# Side-chain swaps in a nanobody against CutA

The starting design is a nanobody of 121 residues, modelled against the divalent-cation tolerance protein CutA from Verrucomicrobiota.

Target sequence: MKLALTTFATQEEAAAVVRQLLEERVIACGTILPPARSLYVWHGKVEDSTESVVLLKTGASRLDDLRERLLALHPYDTPEFVVLDPETASPAYLAWVRQSCGE

Starting nanobody: EVQLVESGGGLVQAGGSLRLSCAASGRSISEFSMGWFRQAPGKERTFVARIKATDGRTYYADSVKGRFTISRDNAKNTVYLQMNSLKPEDTAIYYCAAADALDPHGIFDYWGQGTQVTVSS

Numbering runs sequentially along each chain, not by an antibody scheme. Every structure and binding effect here is a computational prediction, not a measurement.

The nanobody sits on the target through CDR2 and CDR3. In CDR2, Lys52 and Tyr59 hydrogen-bond to the target's backbone where the helix carrying Leu71 to Leu73 runs into a loop. They and Arg50 rest on the target's Pro75, while Ala53 and Thr54 bond to its Asp77. CDR3 follows that loop past the target's Tyr76 and Thr78 and covers strand residues including Tyr40, Trp42 and Glu51.

Each trial changes the template, meaning the best design so far.

## D55N

Does D55N enhance affinity, harm it or leave it alone?

It enhances predicted affinity. The binder's Asp55 only grazes the target's Ala72, whereas Asn55 hydrogen-bonds to that residue's backbone. Carbonyls at a helix's end often lack partners, and an amide can donate to them where a carboxylate cannot, which probably explains the gain. The binder's Lys52 also settles against His74, and its Arg57 against Leu73. D55N enters the template.

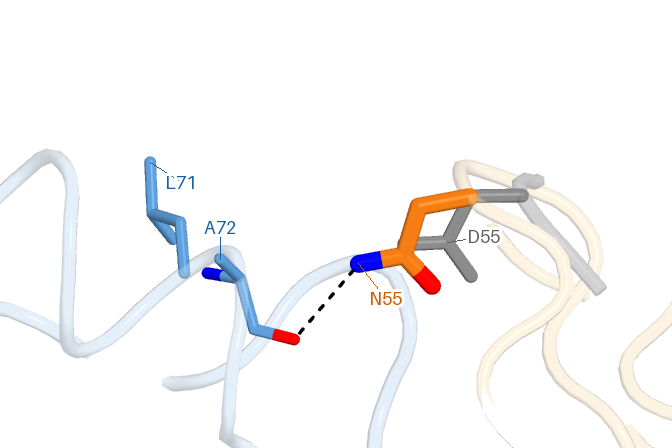
D55N beside Leu71 and Ala72, with the old side chain gray, the new one orange and the target's residues blue. These views use one predicted model apiece and draw its polar contacts as dashes; the text follows the consensus of the predictions, so the two can differ.

## P104A/G106S

How does binding fare with P104A/G106S?

Predicted binding is essentially unchanged. In CDR3, Pro104 brushes the target's Thr7, Tyr76 and Thr78 to Glu80, while Ala104 skims only Tyr76 and Thr78. Ser106 rests against Tyr76, which glycine scarcely reaches. These small side chains seem tolerated together, but the template stays as it is.

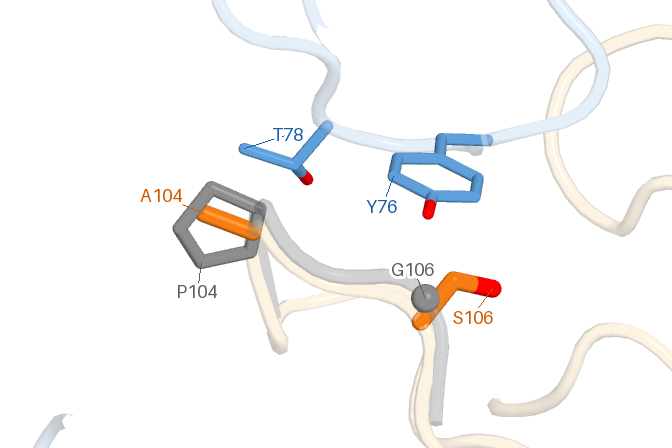
P104A/G106S with the target's Tyr76 and Thr78.

## K52T

Does K52T make the binder stickier?

No, it is predicted to be less sticky. In the template, Lys52 hydrogen-bonds to the target's backbone at Leu71, Ala72 and His74, and lies along His74, Pro75 and Asp77. Thr52 keeps only the Pro75 contact, although the binder's Leu102 now leans on Trp42. Threonine is probably too short to replace a positive charge that reaches the helix's end. Lys52 stays.

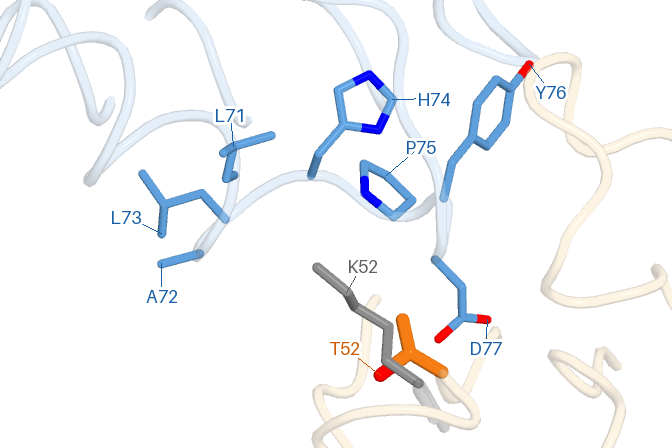
K52T with the target's stretch from Leu71 to Asp77.

## S33D/L102Y

What is the effect of S33D/L102Y on affinity?

It is strongly detrimental in the model. Ser33, in CDR1, lightly meets the target's Pro75 and Asp77, and Asp33 puts a like charge beside Asp77. In CDR3, Tyr102 presses on the target's Trp42, which leucine only grazes. The binder's Lys52 loses its hold on Leu71 and its packing on His74 and Asp77, while framework Phe37 and Phe47 meet the target's Thr10, suggesting a shifted pose. Repulsion is a plausible cause, but the swaps cannot be separated. Neither is kept.

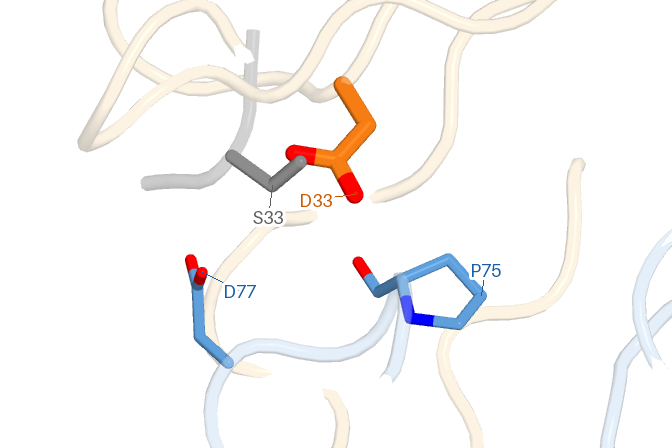
S33D with the target's Pro75 and Asp77.

## N55H/L102F

What happens to binding with N55H/L102F?

Predicted binding is impaired. His55 gives up the bond to the target's Ala72 and finds no lasting partner. Phe102, like leucine, only skims the target's Trp42 and Thr78. The binder's Arg50 gains a bond to the Pro75 backbone, but its Lys52 and Thr54 lose packing on His74 and Asp77. The contacts point toward position 55, though this pair alone cannot settle that. Both swaps are dropped.

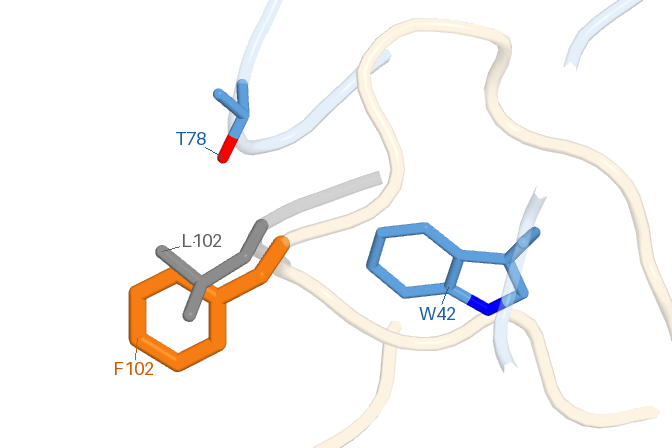
L102F with the target's Trp42 and Thr78.

## N55H

Is the binder stickier with N55H alone?

No, it is modelled as less sticky, so this swap is enough to cause a setback. The bond to the target's Ala72 disappears again, and the binder's Lys52 loses its packing on His74. Its Thr54 also loses packing and a hydrogen bond with Asp77. Histidine can donate hydrogen bonds, but its ring apparently cannot take up the amide's position. Asn55 stays.

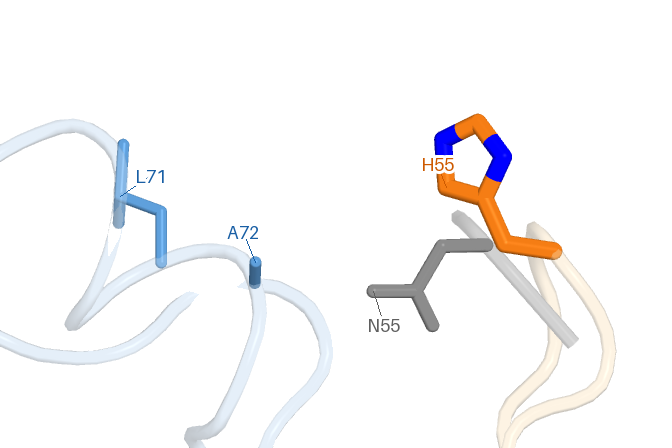
N55H with the target's Leu71 and Ala72.

## S33T/P104I

Is S33T/P104I enhancing, neutral or detrimental?

It is predicted to be detrimental. Thr33 turns serine's faint contact into a hydrogen bond with the target's Asp77, and Ile104 trades proline's scattered light contacts for packing on Thr78. These gains do not explain the result. Added bulk or the loss of proline's rigidity might, and the template is unchanged.

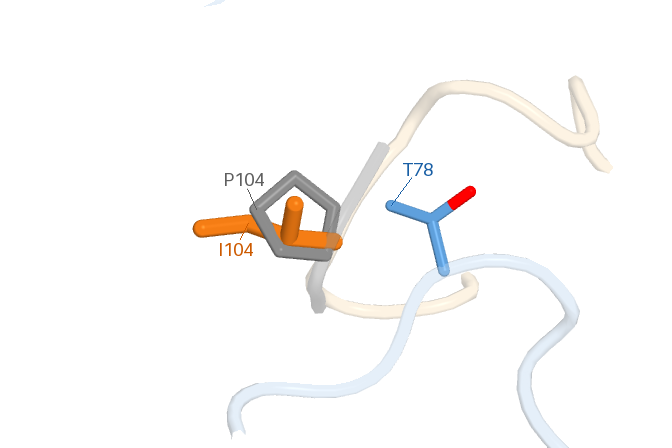
P104I with the target's Thr78.

## R57L

How does R57L affect binding?

It impairs modelled binding. Arg57, in CDR2, lies against the target's Leu73, while Leu57 only brushes Ala72. Leucine might seem the natural partner for another leucine, but arginine's longer chain is probably needed to reach it, and its charge may suit the helix's end. Arg57 stays.

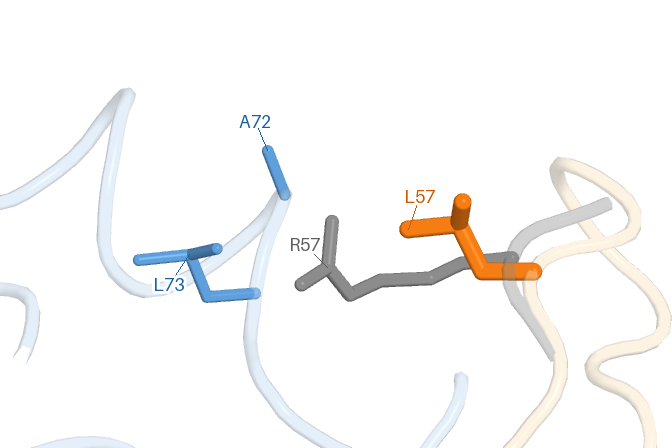
R57L with the target's Ala72 and Leu73.

## S33Q/N55D

Does S33Q/N55D make the binder stickier?

No, the prediction is less sticky. Gln33 reaches further than serine and bonds to the target's Pro75 backbone. Restoring Asp55 removes that position's bond to Ala72, and although the binder's Arg57 picks one up there, its Lys52 stops packing on His74. Undoing the earlier gain could account for the result, leaving glutamine's own effect uncertain. Neither swap is kept.

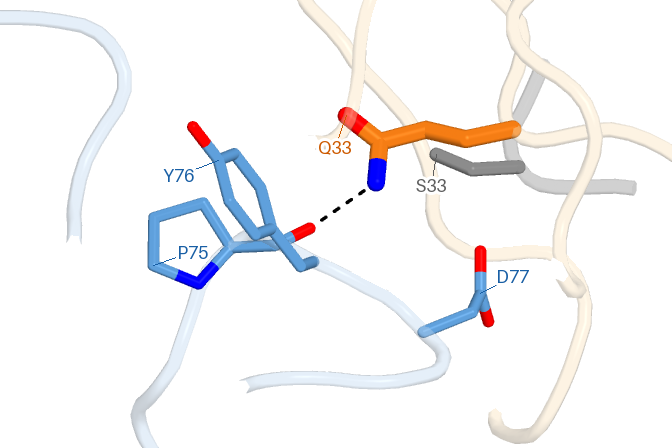
S33Q with the target's Pro75, Tyr76 and Asp77.

## Y59W/A101P

Which way does Y59W/A101P move affinity?

Predicted affinity falls. Trp59 keeps the contact with the target's Pro75 and spreads onto Glu13, Ala16 and Val17, but loses tyrosine's bonds to the Leu73 and His74 backbone. In CDR3, Pro101 preserves alanine's contacts with Asp77 and Thr78. The binder's Ser33 and Asp109 gain bonds to Asp77 and Trp42, while its Lys52 comes off Pro75. Losing the tyrosine hydroxyl may outweigh the extra surface, though proline could contribute. The pair is dropped.

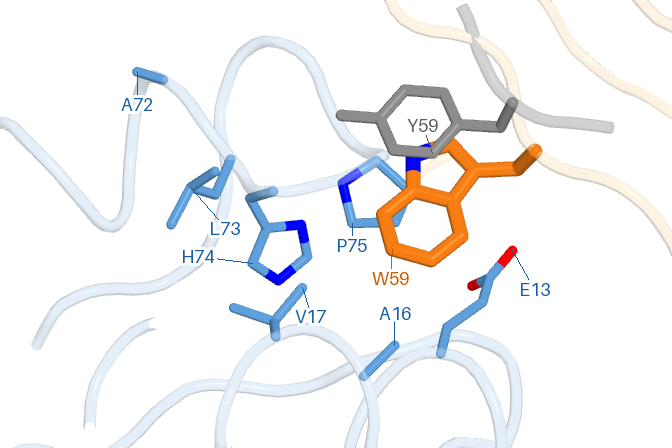
Y59W with the target's Glu13, Ala16, Val17 and Ala72 to Pro75.

## S33K

What is the binding outcome of S33K?

Binding is predicted to weaken. A positive charge near the target's Asp77 looks attractive, but Lys33 forms no salt bridge. It merely grazes Pro75 and Asp77, as serine does, along with Tyr76. The site may suit a long charged side chain poorly, and the swap is dropped.

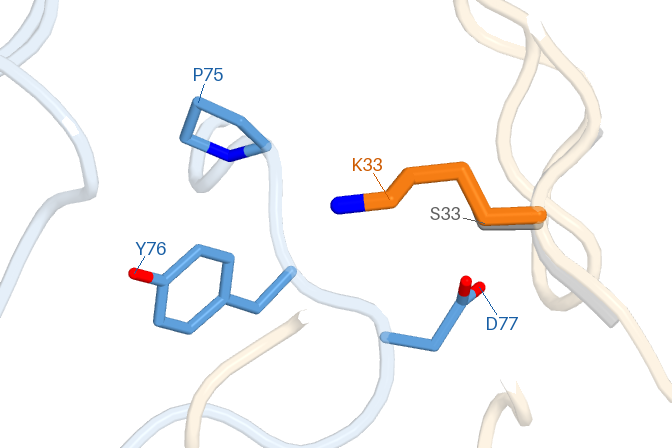
S33K with the target's Pro75, Tyr76 and Asp77.

## Y59N

Is the binder stickier with Y59N?

No, it is expected to be less sticky. Asn59 loses the bonds to the target's Leu73 and His74 backbone and hardly reaches Pro75. Asparagine is polar but short and tryptophan is large but lacks a hydroxyl, so the site seems to need both tyrosine's ring and its tip. Tyr59 stays.

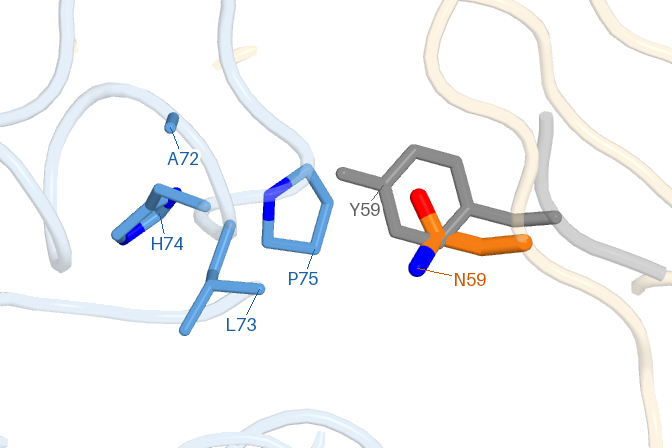
Y59N with the target's Ala72 to Pro75.

## S33A/I107K

Does S33A/I107K help affinity, hurt it or neither?

It enhances computed affinity. Ala33 stays small and only skims the target's Asp77. In CDR3, Ile107 rests on the target's Tyr40 and Ser49, whereas Lys107 forms a salt bridge with Glu47, an acid that also lies near the binder's Asp109. This charge pairing is the likelier source of the gain, although neither swap is tested alone. Both join D55N in the template.

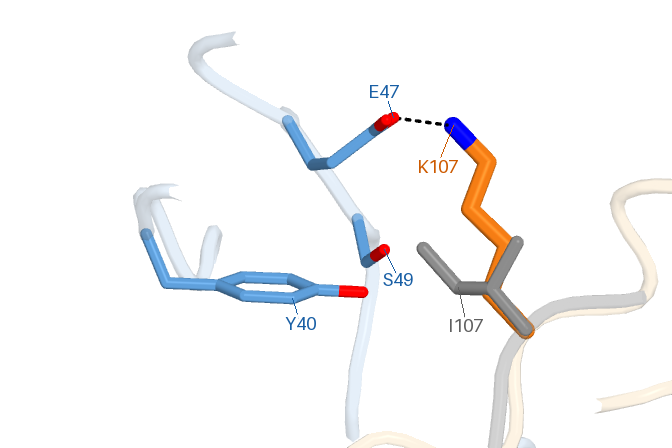
I107K with the target's Tyr40, Glu47 and Ser49.

## D103N

How does binding respond to D103N?

Modelled binding improves. Asp103, in CDR3, bonds to the target's Tyr40 and lies against both it and Trp42. Asn103 keeps only the Trp42 packing, while the binder's Asp109 gains a hydrogen bond to Trp42. The contacts alone do not clearly explain the gain, but a neutral amide may sit more easily than a carboxylate on an aromatic patch bordered by acids. D103N joins the template.

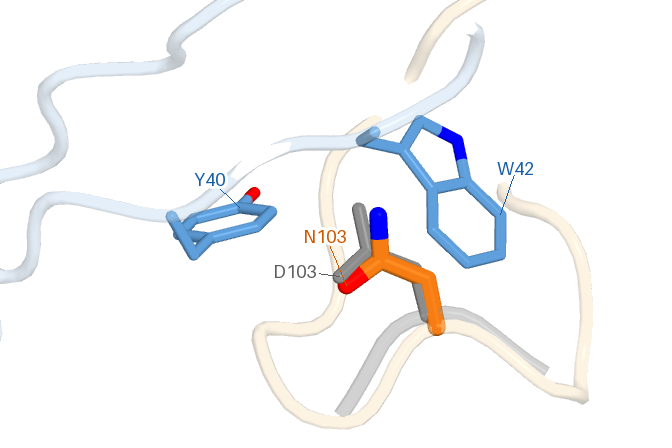
D103N with the target's Tyr40 and Trp42.

## K52Y/Y59K

Does K52Y/Y59K make the binder stickier?

No, it is predicted to be far less sticky. Tyr52 covers the target's His74 to Asp77 and bonds to the His74 backbone, but loses lysine's bonds to Leu71 and Ala72. Lys59 keeps none of tyrosine's hold on Leu73 to Pro75. The binder's Asn55 also releases Ala72, its Arg57 shifts from Leu73 to Ala72, and its Lys107 packs less on Glu47, though Asn103 gains a bond to Tyr40. Disturbing both CDR2 anchors probably explains the size of the loss. Neither swap is kept.

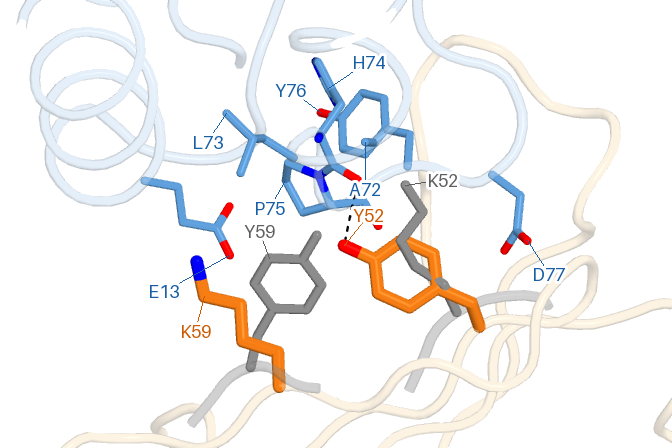
K52Y/Y59K with the target's Glu13 and Ala72 to Asp77.

## G106I

How should the effect of G106I on affinity be classed?

It is detrimental in the prediction. Ile106 presses on the target's Tyr76, which glycine only brushes, and the binder's Pro104 settles on Thr78. However, the backbone of its His105 loses a hydrogen bond to Tyr76. Since serine seems tolerated here, a bulky, branched side chain probably displaces the loop. Gly106 stays.

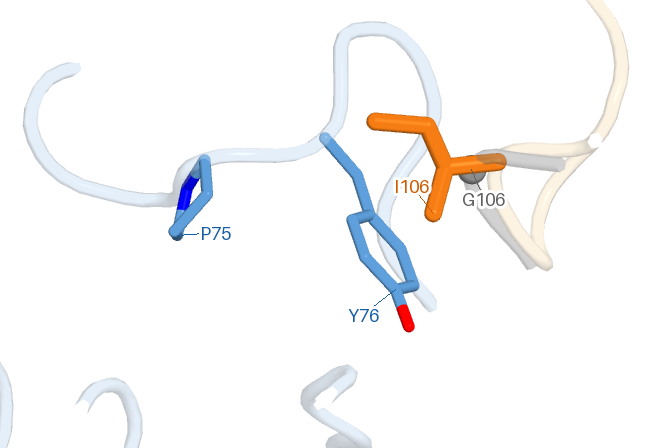
G106I with the target's Pro75 and Tyr76.

## H105N/G106F

What does H105N/G106F do to binding?

Predicted binding is greatly impaired. In the template, His105 lies on the target's Tyr40 and Glu51, hydrogen-bonds to Glu51 and bonds through its backbone to Tyr76. Asn105 keeps only the Tyr40 packing. Phe106 rests on Tyr76 and the binder's Pro104 on Thr78, much as with isoleucine. Losing histidine's bonds and crowding the loop may both contribute, and the pair is dropped.

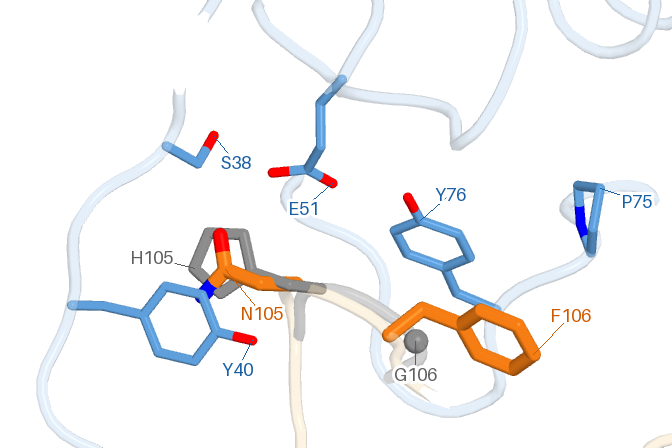
H105N/G106F with the target's Ser38, Tyr40, Glu51, Pro75 and Tyr76.

## The final design and what CutA wants

The best design overall carries S33A/D55N/D103N/I107K. It is predicted to bind far better than the start, and its interface is modelled with confidence.

Final nanobody: EVQLVESGGGLVQAGGSLRLSCAASGRSISEFAMGWFRQAPGKERTFVARIKATNGRTYYADSVKGRFTISRDNAKNTVYLQMNSLKPEDTAIYYCAAADALNPHGKFDYWGQGTQVTVSS

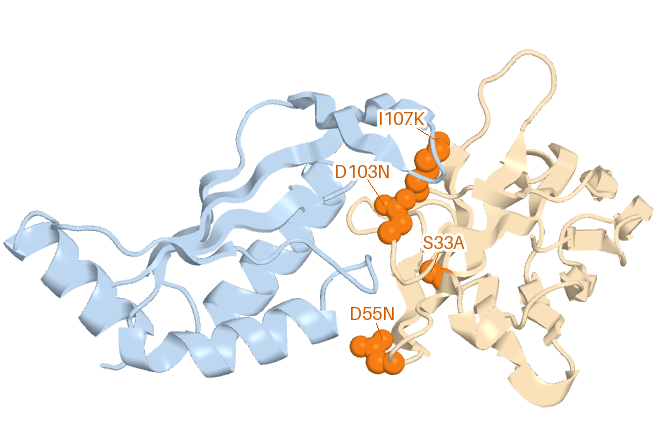
The final complex, with the target pale blue, the binder pale orange and the side chains that differ from the start as orange spheres.

The predictions favor a CDR2 that offers well-placed hydrogen-bond donors to the target's backbone from Leu71 to His74. That means a long, positive lysine at binder position 52, asparagine's compact amide at 55 and tyrosine's ring and hydroxyl at 59, with arginine at 57 reaching Leu73. The binder's Ala53 and Thr54 hold Asp77 and its Ala101 holds Thr78.

In CDR3, they favor a neutral amide at 103 against the target's Trp42, histidine at 105 linking Tyr40, Glu51 and Tyr76, and probably a positive charge at 107 for Glu47. Binder positions 33 and 106 appear best kept small.

The predictions argue against acids at binder positions 55 and 103, and probably at 33 beside the target's Asp77. They also discourage shortening the CDR2 anchors, and adding bulk that gains packing at the cost of hydrogen bonds along the target's helix end and loop.